# Reading an antibody interface on SdhE

The surface that this antibody covered on the FAD assembly factor SdhE, from Alphaproteobacteria, was built from helices and their adjoining loops. It combined a hydrophobic patch with charged side chains and exposed backbone. All structures and binding effects described here were computed, never measured, and may be mistaken.

Target sequence: MEPAMTADDLDTRRRAIKIRAWRRGMREMDILIGGFVDARLDNLTAAEIADLERLLDVEDQKAFSWLCGTMAPEAGYDTPLFRQIKQFHSHSGPVNV

Starting antibody Fv: VH: QVQLQESGPGLVKPSETLSLTCTVSGFSSNLNFDHWVRQAPGKGLEWLGVIIFNRITYYNTPFTSRLTISVDTSKNQFSLKLSSVTAADTAVYYCARLDSSALEHWGQGTLVTVSS VL: EIVLTQSPDFQSVTPKEKVTITCRASQSISSSLHWYQQKPDQSPKLLIKHASQSVSGIPSRFSGSGSGTDFTLTINSLEAEDAATYYCQQGYDYPYTFGQGTKLEIK

Folding the sequences together gives this model.
């Protein structure tokens, strides 16, 4: 059995993720990742946080291509977390303006 | 293969509203970054704004009070409205969609002339 | 907000020669710099994305380099069809901005 992660350790990782999510090398990645993090981070499991940290290590234009669907994600990056990010930015109906 | 096409009136009177529509065909997604860019005759390219995920807009600073970008997902269209136009708004207007990291897909452009 | 300054504004060139166009950003934009070609009465066409990445369907004589503030587009052996205006564009932050353009003509 793996040792349980402490509440303080997880909070430290969340704070680091907030900074990393909004300081990308392209504005669109700030919006994609930062928007998701602002809305969902406090409700992610430790496993989802680990997957997010891995995704944040990927080069921005590559991760962008995966999220937008112009490229298939590499093995190990098509996770439930990754799919949550894609789903978060989707909507179920027409945008009325 | 994504294709974009601008449509709308080519002549607009001063003080009125310029209104254009970009029709998108091909790939459909909610993860869109759809832009408007214009080019005055003999001048460079000027970014006007973007609509993100069919709902969130950012406008270039000079246009924040006059520009509206909107979308009709049922028709695969996004639109531009620029109010209170003057001769300075005479330009070719392009719609474009971001792909990968760059504006890869452009419409053919439509000239809009602001004249009495 | 992020100003891109291209050099030169205009260049008249002989076919087969190497052409270099530069783009300087007013602050670091990492590698979020893209190059477009625009021929008369046509839409801009993406040539190079993300400073140095190739684009499908673009001849291999076009290449890009640089990061941070200084970027270069190179046309290694100019063809007559390359007469056009070339623009750099940053995607690092909104508003997107373009360089003022570089017009290439054939001698």
């Amino acid at each position: 059995m793996e040792p349980a992660m402490t509440a303080d350790d997880l909070d430290t990782r969340r704070r680091a993720i907030k900074i990393r999510a909004w300081r990308r090398g392209m504005r669109e990645m700030d919006i994609l990742i930062g928007g998701f993090v602002d809305a969902r981070l406090d409700n992610l499991t430790a496993a989802e946080i680990a997957d997010l940290e891995r995704l944040l290590d990927v080069e921005d234009q590559k991760a962008f291509s995966w999220l937008c669907g112009t490229m298939a994600p590499e093995a190990g990056y098509d996770t439930p977390l990754f799919r949550q990010i894609k789903q978060f930015h989707s909507h179920s109906g027409p945008v009325n303006v | 293969q994504v294709q974009l096409q601008e449509s709308g009136p080519g002549l607009v009177k001063p003080s009125e509203t310029l209104s254009l529509t970009c029709t998108v065909s091909g790939f459909s997604s909610n993860l869109n970054f759809d832009h408007w860019v214009r080019q005055a005759p003999g001048k460079g390219l000027e970014w006007l704004g973007v609509i993100i995920f069919n709902r969130i807009t950012y406008y270039n600073t000079p246009f924040t009070s006059r520009l509206t970008i909107s979308v009709d997902t049922s028709k695969n269209q996004f639109s531009l409205k620029l109010s209170s136009v003057t001769a300075a708004d005479t330009a070719v207007y392009y719609c474009a969609r971001l792909d990968s990291s760059a504006l890869e897909h452009w419409g053919q452009g439509t000239l809009v002339t602001v004249s009495s | 907000e992020i100003v891109l300054t291209q050099s030169p504004d205009f260049q008249s060139v002989t076919p087969k020669e190497k052409v270099t166009i530069t783009c300087r950003a007013s602050q670091s934009i990492s590698s979020s710099l893209h190059w477009y070609q625009q021929k008369p009465d046509q839409s801009p066409k993406l040539l190079i994305k993300h400073a140095s990445q190739s684009v499908s369907g673009i001849p291999s004589r076009f290449s890009g380099s640089g990061s941070g503030t200084d970027f270069t587009l190179t046309i290694n052996s100019l063809e007559a069809e390359d007469a056009a205006t070339y623009y750099c564009q940053q995607g690092y932050d909104y508003p997107y901005t373009f360089g003022q353009g570089t017009k290439l003509e054939i001698k």

Binder residues carry H: for the heavy chain or L: for the light chain, and target residues have no prefix. Numbering is sequential along each chain.

At the start, H:F33 and H:L98 lay against E28 and F64, while CDR-H2 covered I31, L32 and H89. In CDR-L3, L:D93 formed a salt bridge with R27, and L:Y94 and L:Y96 hydrogen-bonded to E28.

## 1. H:F53H

The complex bearing H:F53H was predicted to be tighter than the starting one. The CDR-H2 phenylalanine had rested against I31, L32 and H89. Histidine kept only H89 but added a hydrogen bond to its backbone, suggesting that a smaller, more polar residue suited this spot. Among other shifts, H:L31 reached L32 and H:Y58 reached I31, while L:H50 lost its hydrogen bond to Q61. The mutation was carried forward.

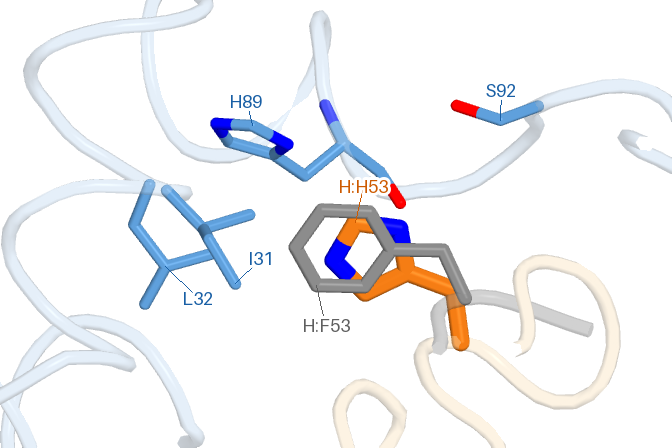
H:F53H, with the old side chain in gray, the new one in orange, and target residues I31, L32, H89 and S92 in blue. Here and below, any dashes link polar atoms that lie close in one sampled model; a bond that most other predictions lack is treated as absent in the text.

## 2. H:L31Y + H:I52E + H:R55L + L:Y94R

The binding prediction for H:L31Y + H:I52E + H:R55L + L:Y94R was a large loss. Beforehand, H:L31 had touched L32, L67 and C68, H:I52 had met I31, H:R55 had bonded to the S92 backbone, and L:Y94 had engaged R27, E28 and I31. The mutant could not be placed reliably on the target and was dropped. New charges beside hydrophobic I31 may have hurt, but no single mutation could be blamed.

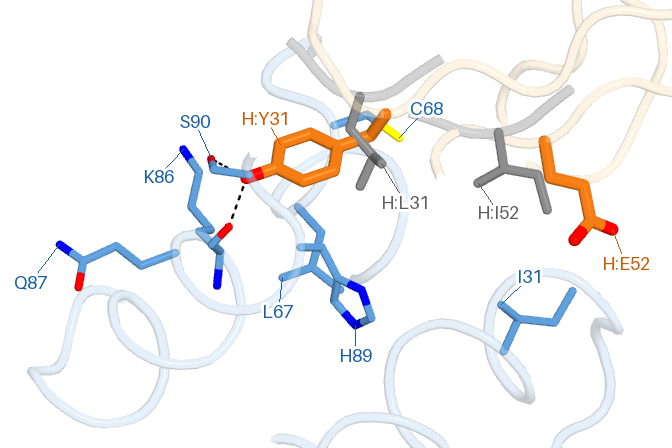
H:L31Y and H:I52E, shown with target residues including I31, L67, C68 and H89.

## 3. H:N30I

The binder was altered by H:N30I, and its predicted grip stayed about as it was. The CDR-H1 asparagine had only grazed C68, whereas isoleucine made a main-chain hydrogen bond with it. Such a bond does not involve the side chain, and the added hydrophobic bulk apparently found no useful partner. Asparagine was retained.

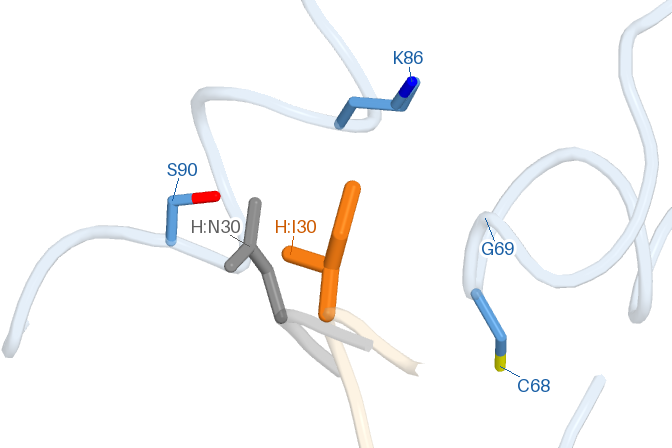
H:N30I beside target residues C68, G69, K86 and S90.

## 4. L:Y92D

With L:Y92D included, the binder was expected to track the best design so far closely. In this comparison, both tyrosine and aspartate merely skimmed the stretch from R24 to R27. The new CDR-L3 carboxylate formed no salt bridge with either arginine, a reminder that nearby opposite charges need not pair. The mutation was not kept.

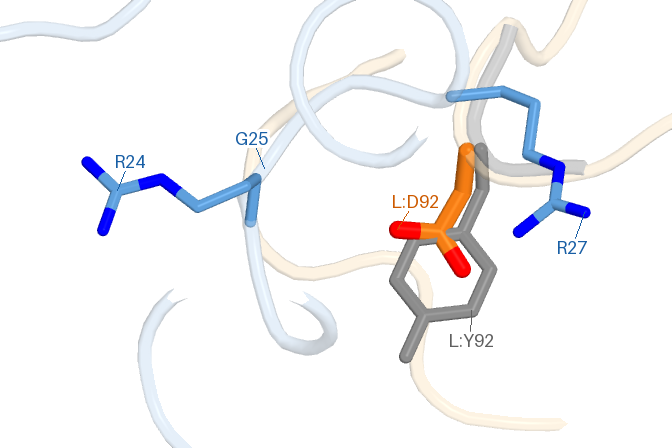
L:Y92D with target residues R24, G25 and R27.

## 5. H:H53S

The complex carrying H:H53S was modelled as tighter than that of the best design so far. Serine gave up the histidine's packing and backbone hydrogen bond at H89, leaving just a faint contact with H91. L:Y96 also stopped packing against E28. These losses did not explain the gain, although both steps at position H:53 were consistent with a preference for less bulk. Serine was carried forward.

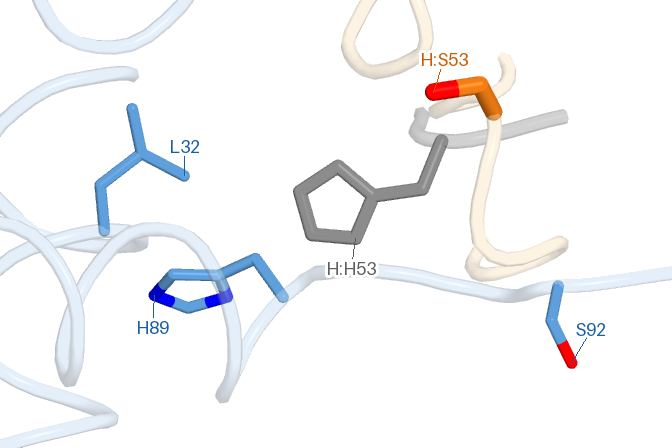
H:H53S near target residues L32, H89 and S92.

## 6. L:G91D

For L:G91D, the computed verdict on binding was a large loss. This CDR-L3 glycine had shared a main-chain hydrogen bond with R27. Aspartate lost that bond and brought a negative charge close to E28. The binder shifted, with L:Y92 no longer resting on G25 nor L:Y94 on E28. Charge repulsion and crowding were both plausible causes, and glycine stayed.

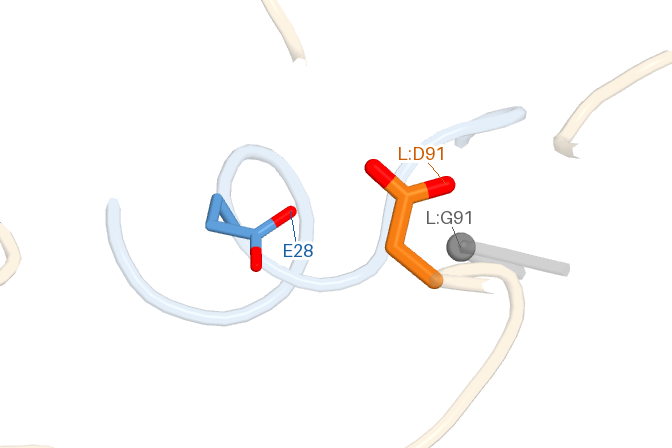
L:G91D next to target residue E28.

## 7. H:L31N + H:D34P + H:Y58F + H:S101D

The binder received H:L31N + H:D34P + H:Y58F + H:S101D, and its predicted grip loosened greatly. H:L31 had nestled against L32, C68 and H89, H:Y58 against I31, and H:S101 against M26 and Q61, while H:D34 had lacked a lasting target contact. No dependable model of the new complex emerged. Asparagine may have weakened hydrophobic packing, or proline may have distorted CDR-H1, but the effects could not be separated. The set was discarded.

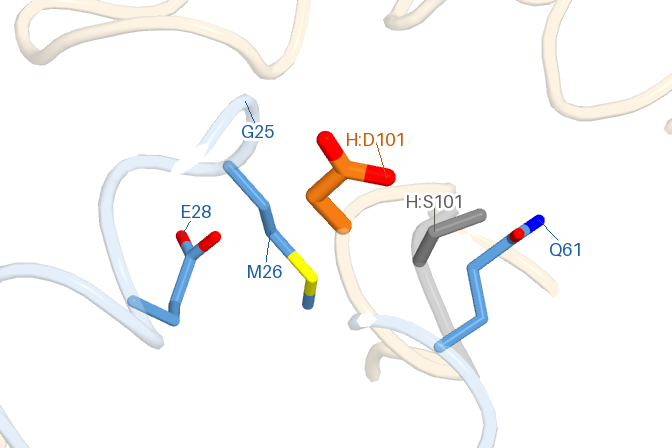
H:S101D, with the mutant laid onto the earlier design's pose, beside target residues G25, M26, E28 and Q61.

## 8. H:F27R + H:D99E + H:S101G + L:Y92F

Carrying H:F27R + H:D99E + H:S101G + L:Y92F, the binder was expected to roughly match the best design so far. Positions H:27 and H:99 lost only marginal contacts, with G69 and T70 respectively. H:G101 gave up serine's hydrogen bond to Q61 and just brushed M26 and F64. L:F92 preserved the tyrosine's contact with G25 and its main-chain bond to R27. The mutations may have been individually harmless or may have offset one another, and none was kept.

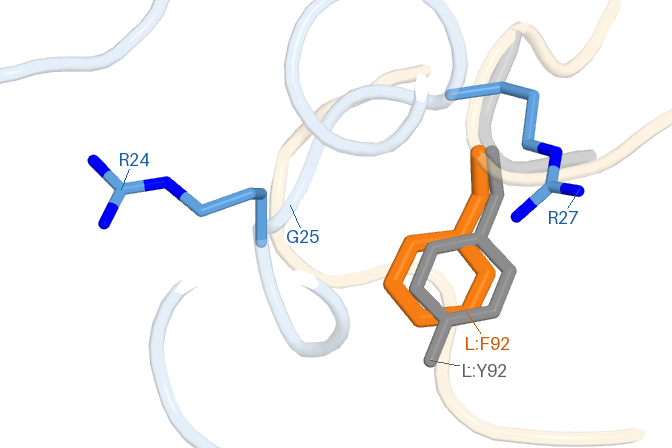
L:Y92F alongside target residues R24, G25 and R27.

## 9. L:G91M

The complex with L:G91M was predicted to be far looser than that of the best design so far. Methionine lost the main-chain bond to R27 and scarcely met R27 or E28. The binder shifted again, and L:Y94 lost both its packing and its hydrogen bond at E28. Since a neutral side chain fared as poorly as aspartate, lack of room, or a backbone shape that needed glycine, seemed a better explanation than charge alone. Glycine was retained.

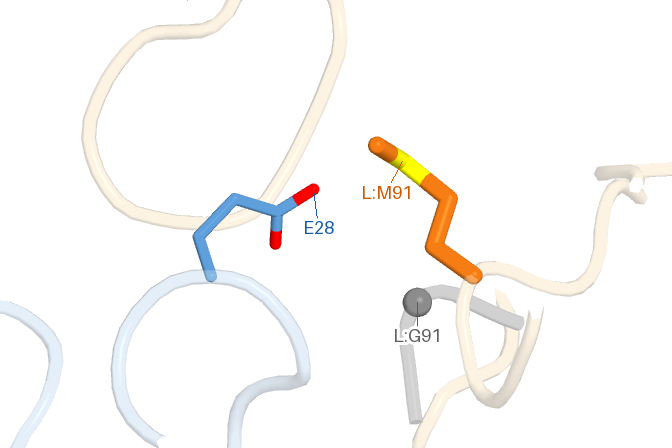
L:G91M next to target residue E28.

## 10. H:S101D

The binding forecast for H:S101D alone was a loss. Like serine, aspartate at this CDR-H3 position lay against M26 and Q61 and hydrogen-bonded to Q61, so the contacts did not account for the difference. One possible cost was stripping water from a carboxylate that gained no positive partner. Serine stayed.

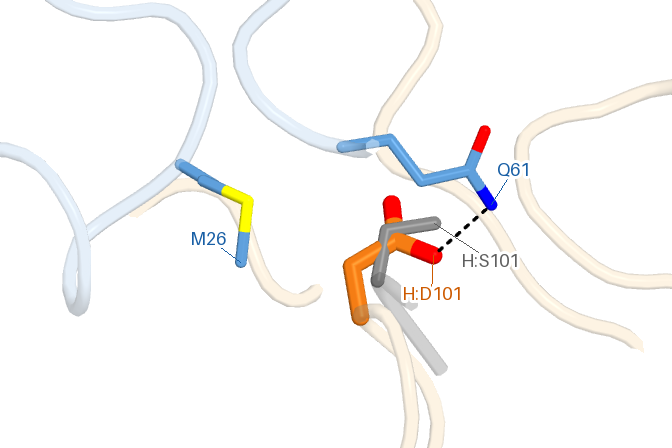
H:S101D with target residues M26 and Q61.

## 11. L:Y92S

The binder was changed by L:Y92S, and its modelled grip tightened. Tyrosine had leaned on G25 and made a main-chain bond to R27, whereas serine only lightly touched G25, M26, R27 and D30. Nearby, L:Y96 regained its packing against E28. A small, uncharged residue may have let CDR-L3 settle in a way that aspartate and the aromatic rings had not. The mutation joined H:S53 in the best design so far.

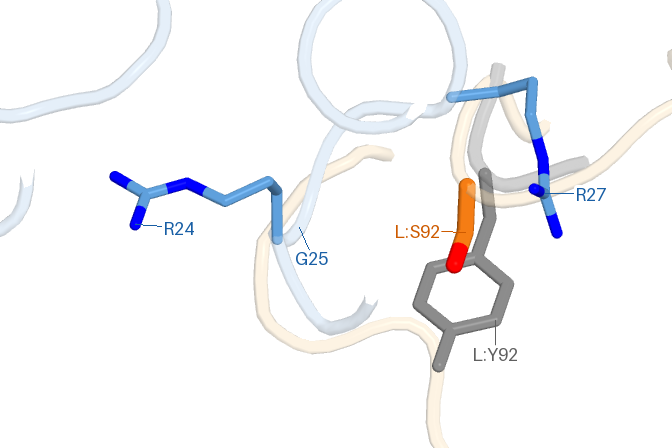
L:Y92S near target residues R24, G25 and R27.

## 12. H:Y58F

With H:Y58F in place, the binder was expected to bind less well than the best design so far. Both rings sat against I31 from CDR-H2, and only the hydroxyl was removed. No lost contact explained the decline, and tyrosine was kept at this step.

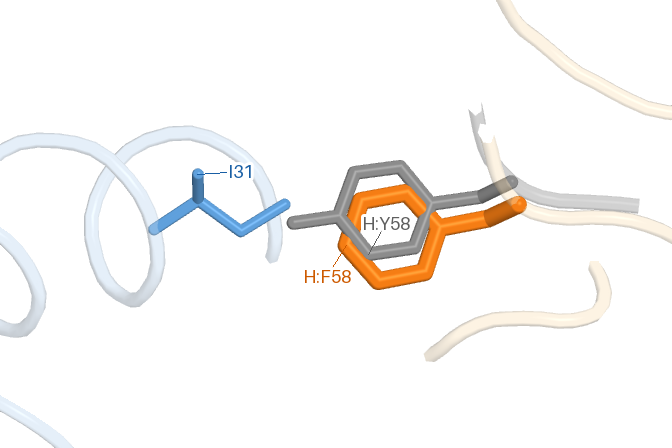
H:Y58F beside target residue I31.

## 13. L:Y94Q

The complex bearing L:Y94Q was computed to be much looser than that of the best design so far. Tyrosine had spanned R27, E28 and I31 while hydrogen-bonding to E28. Glutamine touched only R27, and the neighbouring salt bridge from L:D93 to R27 disappeared. The ring probably supplied a broad, rigid surface and a well-aimed hydroxyl that a flexible side chain could not replace. The mutant was set aside.

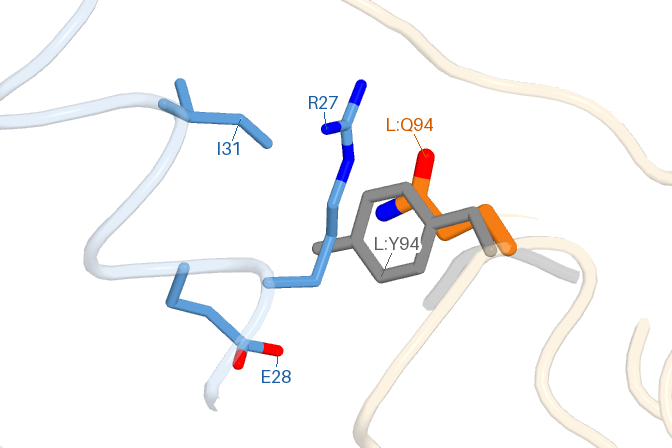
L:Y94Q with target residues R27, E28 and I31.

## 14. H:S101Q

The predicted effect of H:S101Q on binding was a loss. Glutamine preserved the contacts with M26 and Q61, hydrogen bond included, but L:H50 no longer rested on Q61. Aspartate had also done worse, while glycine had been tolerated within a combination, so this position probably had little room to spare. Serine remained.

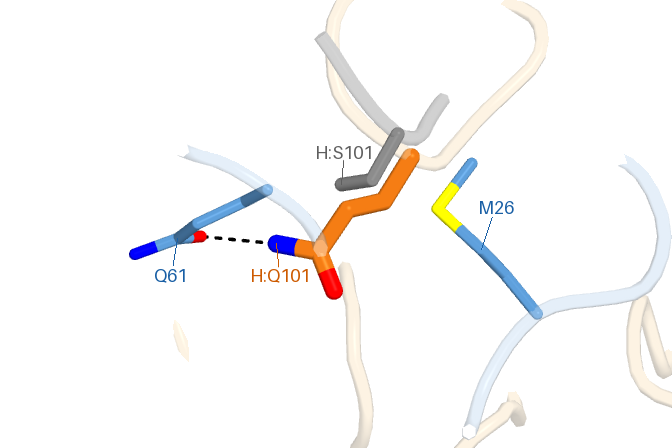
H:S101Q alongside target residues M26 and Q61.

## 15. H:F33L

The binder was altered by H:F33L, and its predicted hold weakened sharply. The CDR-H1 phenylalanine had fitted against E28, L32 and F64. Leucine still met E28 and F64 but no longer reached L32. Hydrophobicity alone therefore seemed insufficient, and the site probably needed the reach and flat face of the ring. Phenylalanine was kept.

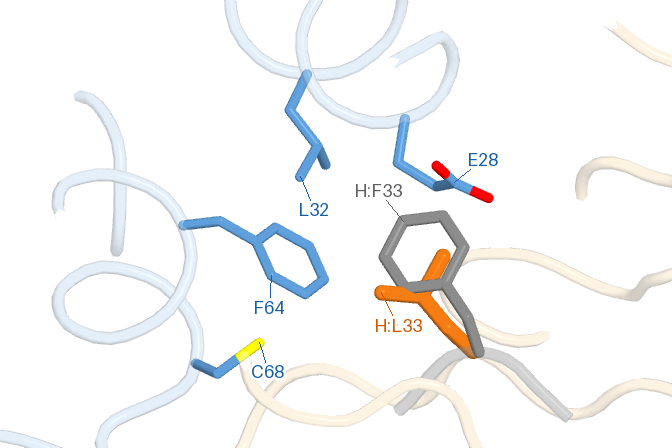
H:F33L among target residues E28, L32, F64 and C68.

## 16. L:Y96R

As long as it carried L:Y96R, the binder was expected to underperform the best design so far. The CDR-L3 tyrosine had both pressed against E28 and hydrogen-bonded to it. Arginine made a salt bridge instead, but L:Y94 lost its packing on E28 and H:S101 its hydrogen bond to Q61. The charge pair apparently did not repay the disturbance around it, so tyrosine stayed.

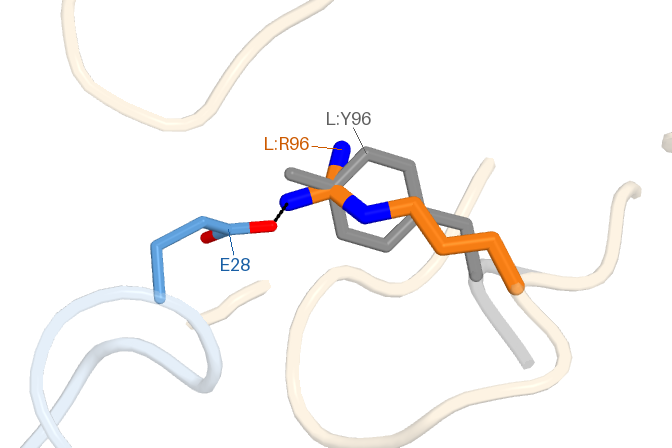
L:Y96R with target residue E28.

## 17. H:N30E + H:R55G + H:I56R + H:Y58F

The complex bearing H:N30E + H:R55G + H:I56R + H:Y58F was predicted to be tighter than that of the best design so far. Where H:N30 had hardly reached C68, glutamate made a main-chain bond to it and a salt bridge with K86. Position H:55 had no stable contact before or after, H:R56 newly grazed I31, and H:F58 kept a ring against I31. H:N54 also gained a hydrogen bond to the H89 backbone.

The salt bridge was an appealing explanation, since isoleucine at H:30 had made the C68 bond without benefit. Still, no mutation could be credited alone, and H:Y58F by itself had been unfavorable. The whole set was kept.

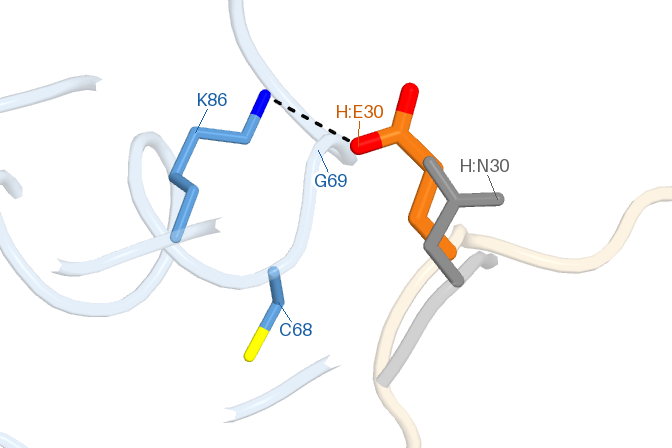
H:N30E with target residues C68, G69 and K86.

## The resulting design and the target's preferences

The best design overall carried H:N30E + H:F53S + H:R55G + H:I56R + H:Y58F + L:Y92S and was predicted to bind far better than the starting antibody.

Final sequence: VH: QVQLQESGPGLVKPSETLSLTCTVSGFSSELNFDHWVRQAPGKGLEWLGVIISNGRTFYNTPFTSRLTISVDTSKNQFSLKLSSVTAADTAVYYCARLDSSALEHWGQGTLVTVSS VL: EIVLTQSPDFQSVTPKEKVTITCRASQSISSSLHWYQQKPDQSPKLLIKHASQSVSGIPSRFSGSGSGTDFTLTINSLEAEDAATYYCQQGSDYPYTFGQGTKLEIK

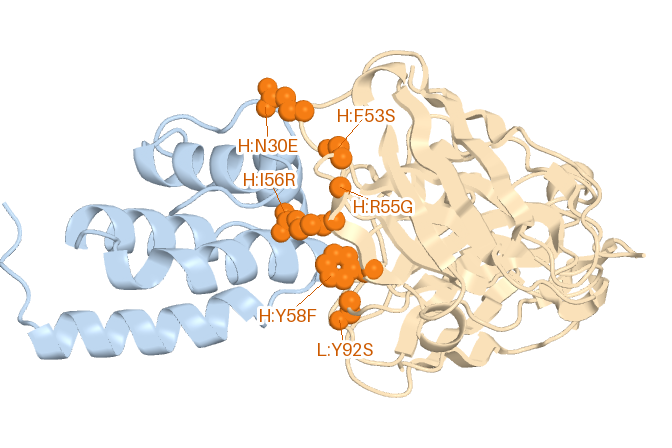
The whole final complex, with the target in pale blue, the binder in pale orange, and side chains that differ from the start as orange spheres.

The predictions favored an aromatic core around E28 and the hydrophobic patch of I31, L32 and F64. That meant phenylalanine at H:33 and tyrosines at L:94 and L:96, which combined packing with hydrogen bonds. They also favored glycine at L:91, against the R27 backbone. H:L98 and the L:D93 salt bridge accompanied this core, though neither was tested by mutation.

Around the core, the predictions favored small, uncharged side chains, with serine at H:53, H:101 and L:92. A glutamate at H:30 facing K86 was supported only as part of a combination.

They disfavored adding a side chain at L:91, enlarging H:101, removing the H:58 hydroxyl on its own, and trading a core ring for a nonaromatic side chain, even one that offered a salt bridge.